Our target was a polyketide cyclase/dehydrase from Pseudomonadota: MLAFPVGCSRAKLAFRNPRLLRQQGKIMWTHEESIETSAAPARIWQLFADVQGWKKWNKGIDNIQIHGPFSDGTTFTMQPPGEDVFTTTLIDVRENQGFTDETIIDGTRVLVHHKIVPLASGGSKIIYSTEITGPAAADFGPMVTADFPDVLSALKNIAELS

Our starting binder was a nanobody, numbered sequentially rather than by an antibody scheme: EVQLVESGGGLVQPGRSLTLSCAASGFTIGTIPMGWYRQAPGKQRELVAAIYAGSTKYADSVKGRFTISRDNAKNSIYLQMNSLRPEDTALYYCALIAGPRADPRGELKLYWGQGTQVTVSS

The predicted pose of the binder on its target:
């Protein structure tokens, strides 16, 4: 959930059918967006790792503060425009490959995966995907992911500046 | 404490327009992400429009016909619905996600209004 403070209901569960992914008795909602860029994976990684700098290109962030190194277990507090201050946790941070953040919304676990895939051209495919587990997953998913295309486009634009 | 109250629904003929309002109380909406959802009988609730600090998003089925807006002086958001179709018939809800203001470690919560009915029929 890079820069996405919010979520809401409406089910896309993994493969667009909630009944197909009733893992361990839990409801799971998933969604994925991607964009291709001429920017190299290391450039995208630089932008990901500069958490304090996310607000410079992501209009979904008024304030953000990371509480340690950009690595597994580190938390950051994020304030979207308005007064939605919340804490999220970095997990699965892999240099030049991506990271995941974890947020709890109304008792519902929200994971946002941010992946960097090298392209043969020397550029990158950037993939944002979301997994939401819990009975309210379908309620949060659409709002959490609605601006992924805009955020990915903004990331592409800043990454392609010299 | 946090309340969202929708209004402006009604029965209208196809091709006509309606404006929905969502008044918030118990907090200041500012630029908090908010959205309009709808649920038709027997269907899942779906996001229709969302407003963020710097952008708006719409479901494909309403792009070009519906406009979401925010008026901070009235602590409200609106949904302008033009060129209404029978398929737009639904109960429309206002929603937001907000956290406790005094505890930044607090859990975010999803708040809903009670809904306002829109019926498009000849």
């Amino acid at each position: 959930m890079l820069a996405f403070p919010v979520g809401c209901s409406r089910a896309k569960l993994a493969f667009r059918n909630p009944r197909l992914l009733r893992q361990q008795g839990k409801i799971m909602w998933t969604h994925e967006e991607s964009i291709e860029t001429s920017a190299a994976p290391a450039r995208i990684w630089q932008l990901f790792a500069d958490v304090q700098g996310w607000k410079k290109w992501n209009k979904g962030i008024d304030n953000i503060q990371i509480h340690g190194p950009f690595s597994d277990g580190t938390t950051f507090t994020m304030q979207p425009p308005g007064e939605d201050v919340f804490t999220t946790t970095l997990i699965d941070v892999r240099e030049n490959q991506g990271f995941t953040d974890e947020t709890i919304i109304d008792g519902t676990r929200v994971l946002v995966h941010h992946k960097i895939v090298p392209l043969a051209s020397g550029g990158s495919k950037i993939i944002y995907s979301t997994e939401i587990t819990g009975p309210a997953a379908a309620d949060f998913g659409p709002m959490v992911t609605a601006d992924f295309p805009d955020v990915l486009s903004a990331l592409k634009n800043i990454a392609e500046l010299s | 404490e946090v309340q969202l109250v929708e209004s402006g629904g009604g029965l209208v003929q196809p091709g006509r327009s309606l404006t929905l309002s969502c008044a918030a109380s118990g907090f200041t909406i500012g630029t908090i992400p908010m959205g309009w959802y709808r649920q038709a009988p027997g269907k899942q609730r779906e996001l229709v429009a969302a407003i963020y600090a710097g952008s708006t998003k719409y479901a494909d089925s309403v792009k070009g016909r519906f406009t979401i807006s925010r008026d901070n002086a009235k602590n409200s958001i609106y949904l302008q619905m033009n060129s209404l179709r029978p398929e737009d018939t639904a109960l429309y809800y206002c929603a937001l996600i907000a956290g406790p203001r005094a505890d930044p470690r607090g859990e975010l919560k999803l708040y809903w209004g009670q809904g306002t009915q829109v019926t498009v029929s000849s």

The site on the target included a helical stretch with Met143 amid Asp139, Asp147 and Asp150, a loop from Pro80 to Asp84, and strands bearing Phe86 and Ile105. Every complex was modeled, so the structures and binding outcomes were predictions, not measurements. Each step mutated the working design, meaning the best binder so far.

## Step 1: G54V, S55V, R105K

We began with G54V and S55V in the binder's CDR2 loop and R105K in CDR3. The old residues only grazed target Lys59, Asp150 and Thr87, respectively. Benchmarked against the working design, the variant ranked lower for predicted binding. It could not be placed reliably, leaving the cause unclear.

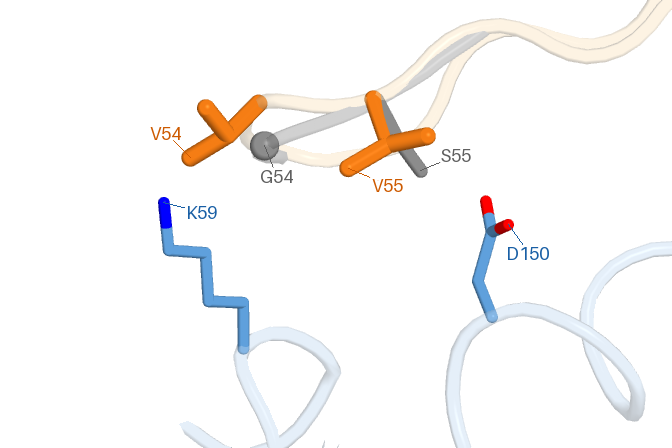
G54V and S55V are overlaid on the earlier pose near target Lys59 and Asp150, with old side chains gray, new ones orange and target residues blue. Each close-up shows one of several predicted models, with close polar atoms joined by dashes; only those that persist from model to model count as bonds in the text.

## Step 2: I32Y

I32Y changed a CDR1 isoleucine whose backbone hydrogen-bonded to that of target Pro81. With it applied, contact with the target was expected to weaken. No dependable pose emerged; perhaps the larger ring fitted poorly beside the target loop.

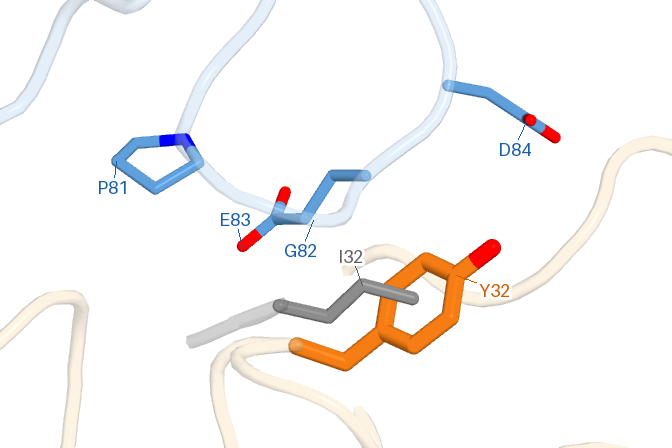
I32Y is shown beside target Pro81 through Asp84.

## Step 3: E107D

E107D shortened a CDR3 glutamate that lay against target Ile104 and hydrogen-bonded to the backbone of target Gly107. Judged against the working design, the variant's predicted hold was looser. Its placement was uncertain, but since aspartate kept the charge, reach may have mattered.

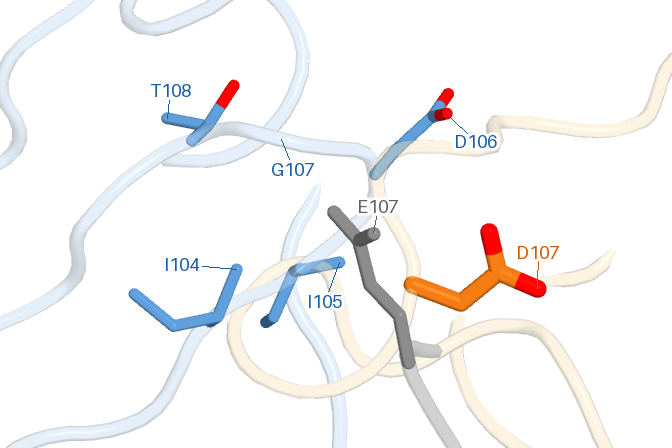
E107D is overlaid on the earlier pose near target Ile104 and Gly107.

## Step 4: K57V

Still on the starting design, K57V replaced a CDR2 lysine that touched target Ala146 and formed a salt bridge with Asp150. In the modeling, it appeared to boost binding, and was carried forward. The binder shifted, and valine met target Phe15 and Ala146. Nonpolar packing in that pose may have outweighed the lost bridge.

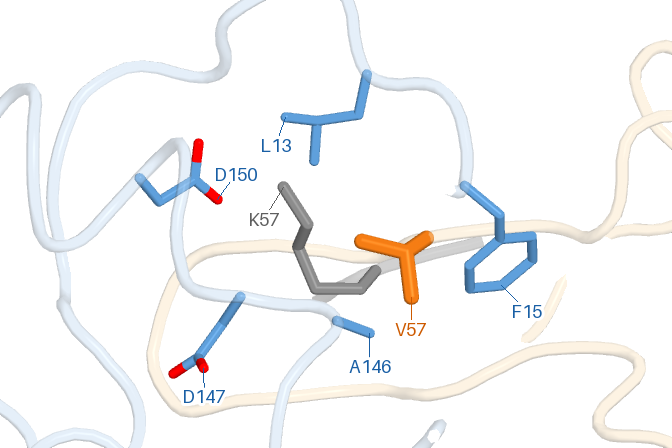
K57V is shown with target Phe15, Ala146 and Asp150.

## Step 5: G99P

G99P replaced a CDR3 glycine whose backbone hydrogen-bonded to target Glu83. The computed verdict was strongly destabilizing for binding, with no trustworthy pose. Proline lacks an amide hydrogen and restricts the backbone, which may have conflicted with the loop as it then sat.

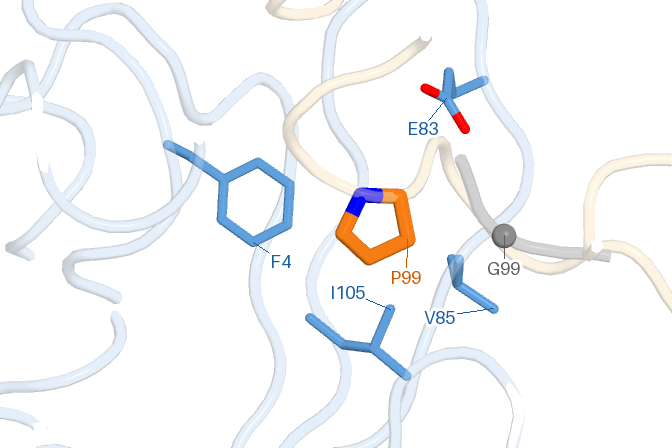
G99P is overlaid on the earlier pose near target Glu83 and Val85.

## Step 6: S55E

S55E changed the CDR2 serine, by now hydrogen-bonded to target Asp150. On this prediction, binding became far weaker. The complex was too uncertain to read, though repulsion from target Asp147 and Asp150 was a plausible cause.

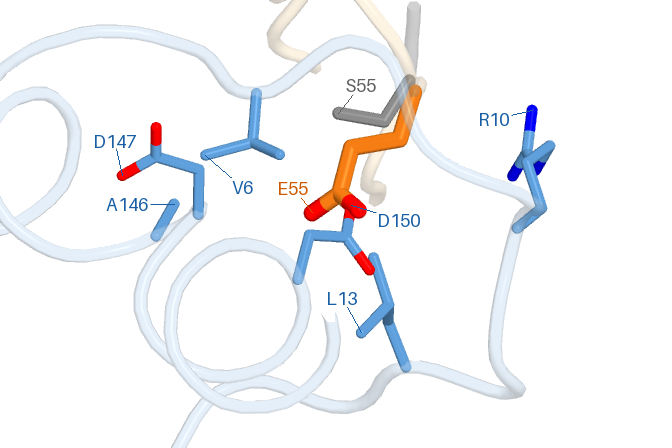
S55E is overlaid on the earlier pose near target Asp147 and Asp150.

## Step 7: Y52K

Y52K replaced a CDR2 tyrosine that rested against target Pro5, Ala146 and Asp147 and hydrogen-bonded to the Met143 backbone. Compared with the working design, the variant ranked far higher for predicted binding and took its place.

Lysine formed a salt bridge with target Asp147 and a hydrogen bond to the Val144 backbone. The pose shifted, bringing binder Pro33 and Ala50 onto target Met143 and adding a backbone bond between binder Thr31 and target Pro81. A positive charge probably suited this acidic helix, and the reseating may have helped too.

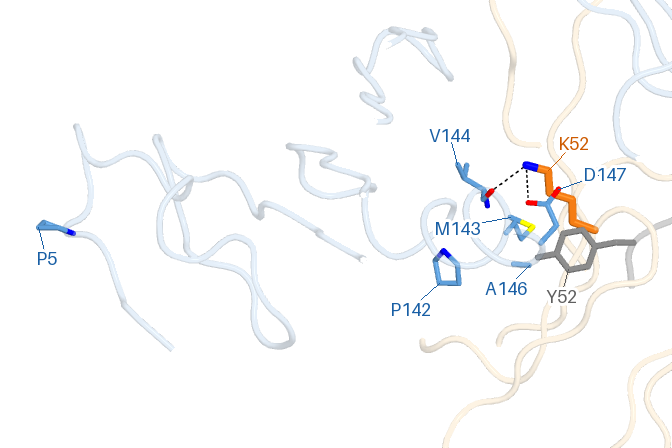
Y52K is shown with target Met143, Val144 and Asp147.

## Step 8: I29M, S55N, G99I

Next came I29M, S55N and G99I. In the binder, Ile29 of CDR1 had no lasting contact, Ser55 touched target Asp147 and hydrogen-bonded to Asp150, and Gly99 brushed target Asp84. With all three applied, binding was expected to weaken sharply.

Methionine found no steady partner, asparagine lost the hydrogen bond, and isoleucine lay along target Asp84 to Phe86. Contacts with target Pro81, Thr103 and Asp139 were lost elsewhere, so the added packing may have cost the wider fit.

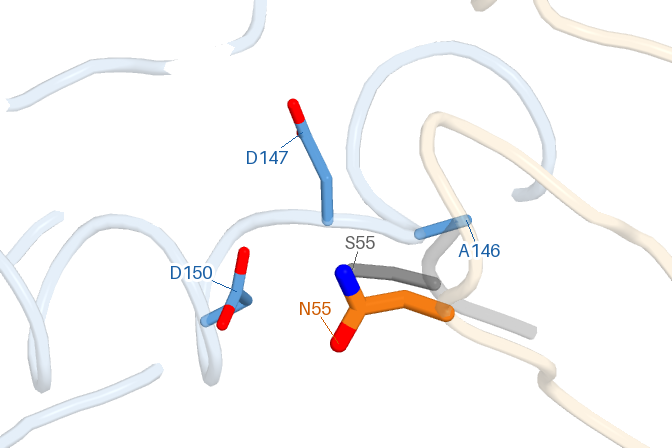
S55N is shown with target Ala146, Asp147 and Asp150.

## Step 9: L108M, K109F, L110H

L108M, K109F and L110H rewrote part of CDR3. Binder Leu108 nestled against target Phe86, Thr103 and Ile105, with backbone bonds to Ile104 and Asp106. Binder Lys109 skimmed that strand, while Leu110 bonded to target Asp106 and touched Asp139 and Phe140. Against the working design, the modeled hold was far looser. No pose was convincing; disturbed leucine packing was one possible reason.

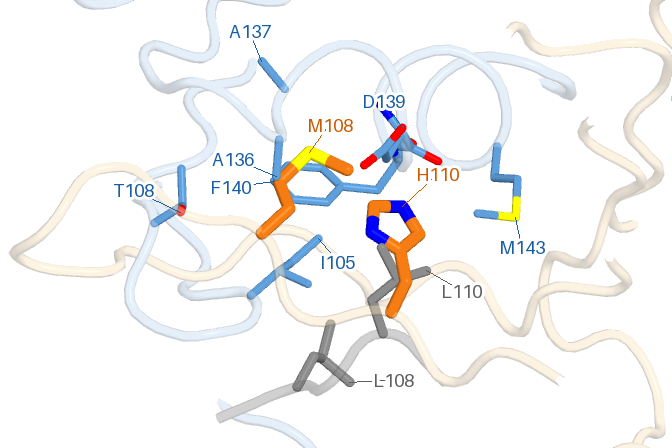
L108M and L110H are overlaid on the earlier pose near target Ile105, Asp139 and Phe140.

## Step 10: S55N, G99R, G106N

S55N, G99R and G106N changed the serine bonded to target Asp150 and two CDR3 glycines, one lightly touching target Asp84, the other Phe86 and Thr87. In the calculation, they appeared to compromise binding severely.

Arginine hydrogen-bonded to the target's Val85 backbone, and binder Asn106 to target Thr87. But the Asp150 bond vanished, as did backbone bonds to target Pro81 and Ile104. The new bonds apparently could not repay those losses.

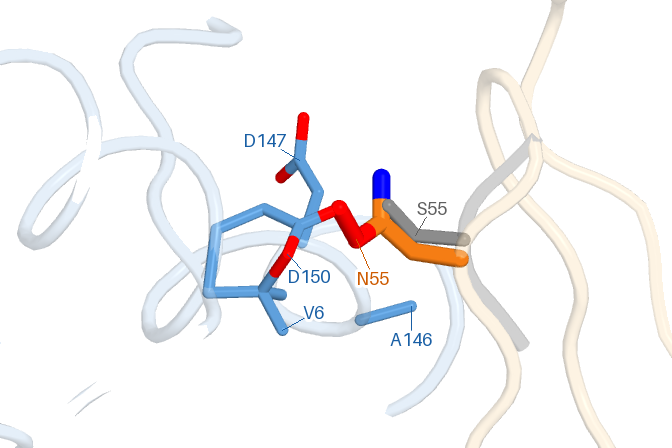
S55N is shown with target Val6, Asp147 and Asp150.

## Step 11: V57K, G99P, P100H

V57K, G99P and P100H changed the valine on target Ala146 and two CDR3 residues at the edge of target Asp84. The computed verdict was stabilizing for binding, and this became the working design.

Lysine kept the Ala146 contact and hydrogen-bonded to target Thr145, proline settled against target Pro80 and Asp84, and histidine scarcely reached Asp84. Recall that this proline had fared badly alone, and valine had beaten this lysine. The pose adopted after Y52K, in which binder Gly99 no longer bonded to target Glu83, may have changed what fitted. No single mutation could take the credit.

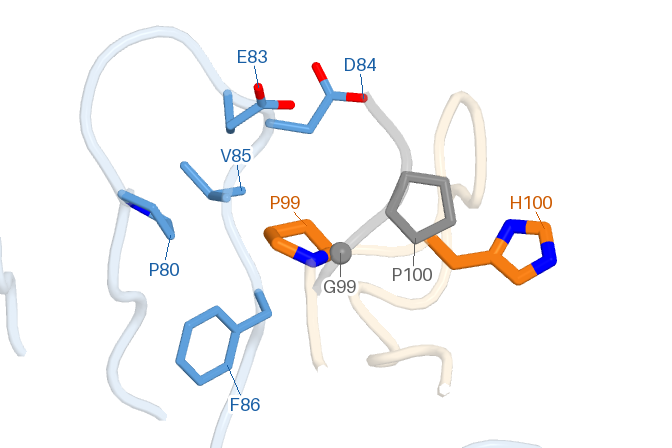
G99P and P100H are shown with target Pro80, Glu83 and Asp84.

## Step 12: T31I

T31I replaced a CDR1 threonine now hydrogen-bonded to target Asp62. On this prediction, binding was about the same, and threonine stayed. Isoleucine leaned on target Gly60, perhaps trading one modest contact for another.

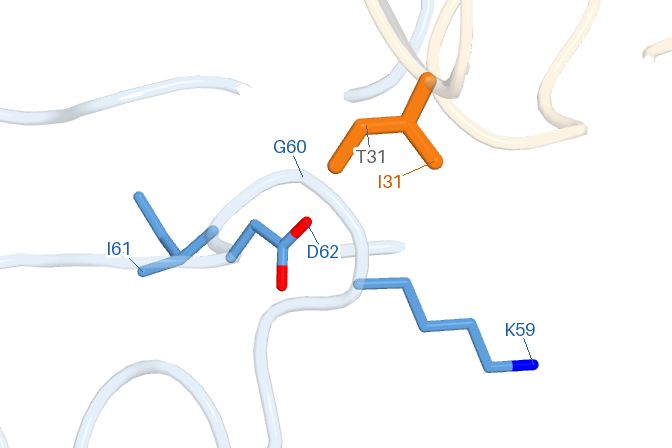
T31I is shown with target Gly60 and Asp62.

## Step 13: M34Y, P99H, L108V

M34Y, P99H and L108V changed a CDR1 methionine grazing target Met143, the proline on target Pro80 and Asp84, and the leucine on the target's strands. Benchmarked against the working design, the variant ranked far lower for predicted binding.

Tyrosine still hardly touched the target, and histidine exchanged Pro80 packing for hydrogen bonds to target Glu83 and Asp84. Valine kept only target Ile105, losing the backbone pairing. That loss seemed the likeliest cause, though it was never isolated.

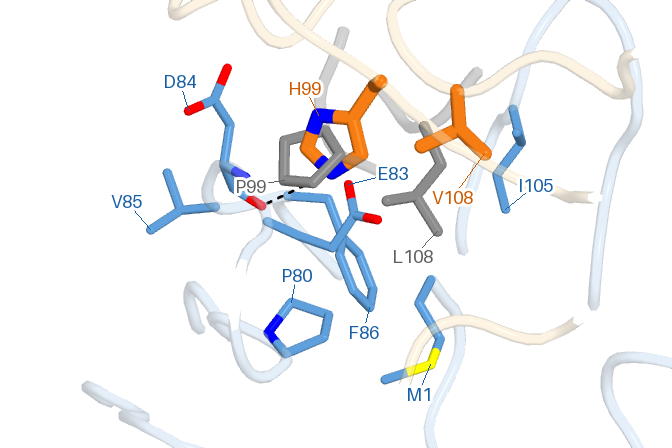
L108V and P99H are shown with target Pro80, Asp84, Phe86 and Ile105.

## Step 14: T31E, S55F, K57V

T31E, S55F and K57V replaced residues hydrogen-bonded to target Asp62, Asp150 and Thr145, respectively. With these applied, contact was expected to weaken greatly. Glutamate had no stable partner, phenylalanine touched only target Asp147, and valine only Ala146. Losing those hydrogen bonds together probably contributed.

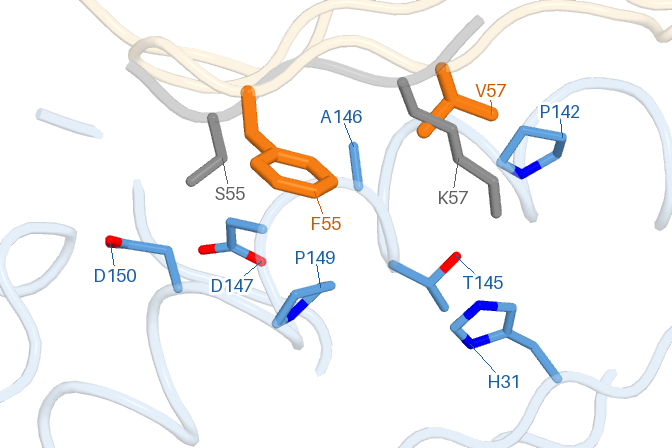
S55F and K57V are shown with target Thr145, Ala146, Asp147 and Asp150.

## Step 15: T31N

T31N changed the threonine bonded to target Asp62. Judged against the working design, the predicted hold was neither clearly firmer nor looser, so threonine remained. Asparagine kept that bond and added one to the target's Lys59 backbone, suggesting that hydrogen bonds here counted for little.

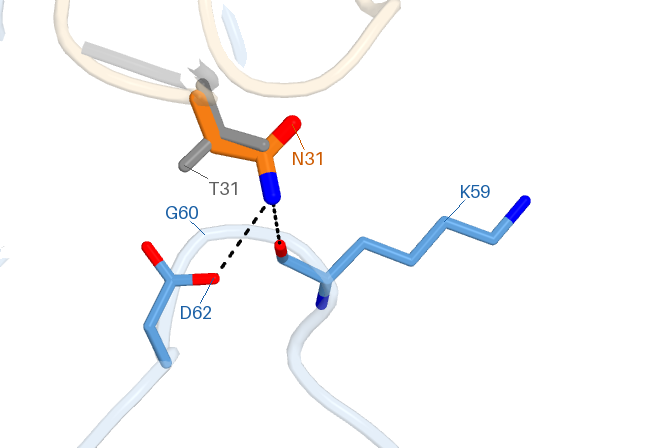
T31N is shown with target Lys59, Gly60 and Asp62.

## What the predictions favored

The overall best came from step 11 and ranked far above the start for predicted binding. It carried Y52K, G99P and P100H, with position 57 back at lysine.

Its sequence was: EVQLVESGGGLVQPGRSLTLSCAASGFTIGTIPMGWYRQAPGKQRELVAAIKAGSTKYADSVKGRFTISRDNAKNSIYLQMNSLRPEDTALYYCALIAPHRADPRGELKLYWGQGTQVTVSS

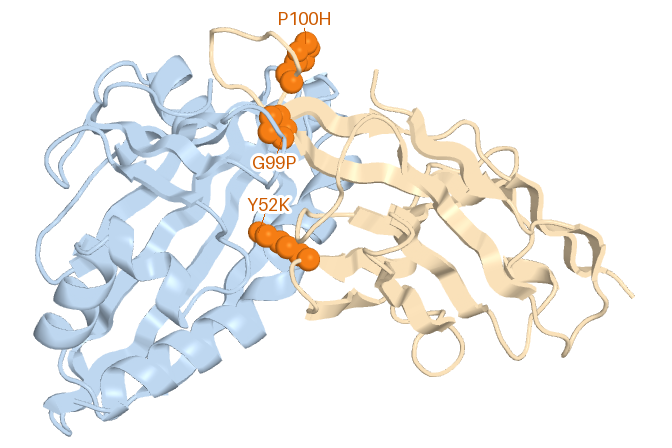
The whole final complex is shown with the target pale blue, the binder pale orange and side chains differing from the start as orange spheres.

So what did this target want? Along its acidic helical stretch, the predictions favored positive or small polar binder residues: Lys52 at Asp147, Ser55 at Asp150 and, in the final pose, Lys57 at Thr145. Binder Arg45 paired with target Asp139, and nonpolar Pro33, Ala50, Ala95 and Ile97 surrounded target Met143, although none of these was varied.

In CDR3, they favored the longer glutamate at 107 and leucines at 108 and 110, which combined hydrophobic packing with backbone bonds. Proline at 99 was favored only in the later setting, alongside Lys52, Lys57 and His100. Binder position 31 tolerated both isoleucine and asparagine.

The predictions argued against tyrosine at 32 and an acid at 55. Less directly, through grouped mutations, they also argued against enlarging binder Ser55, replacing Leu108, or adding local contacts at the expense of backbone pairing with the target's strand.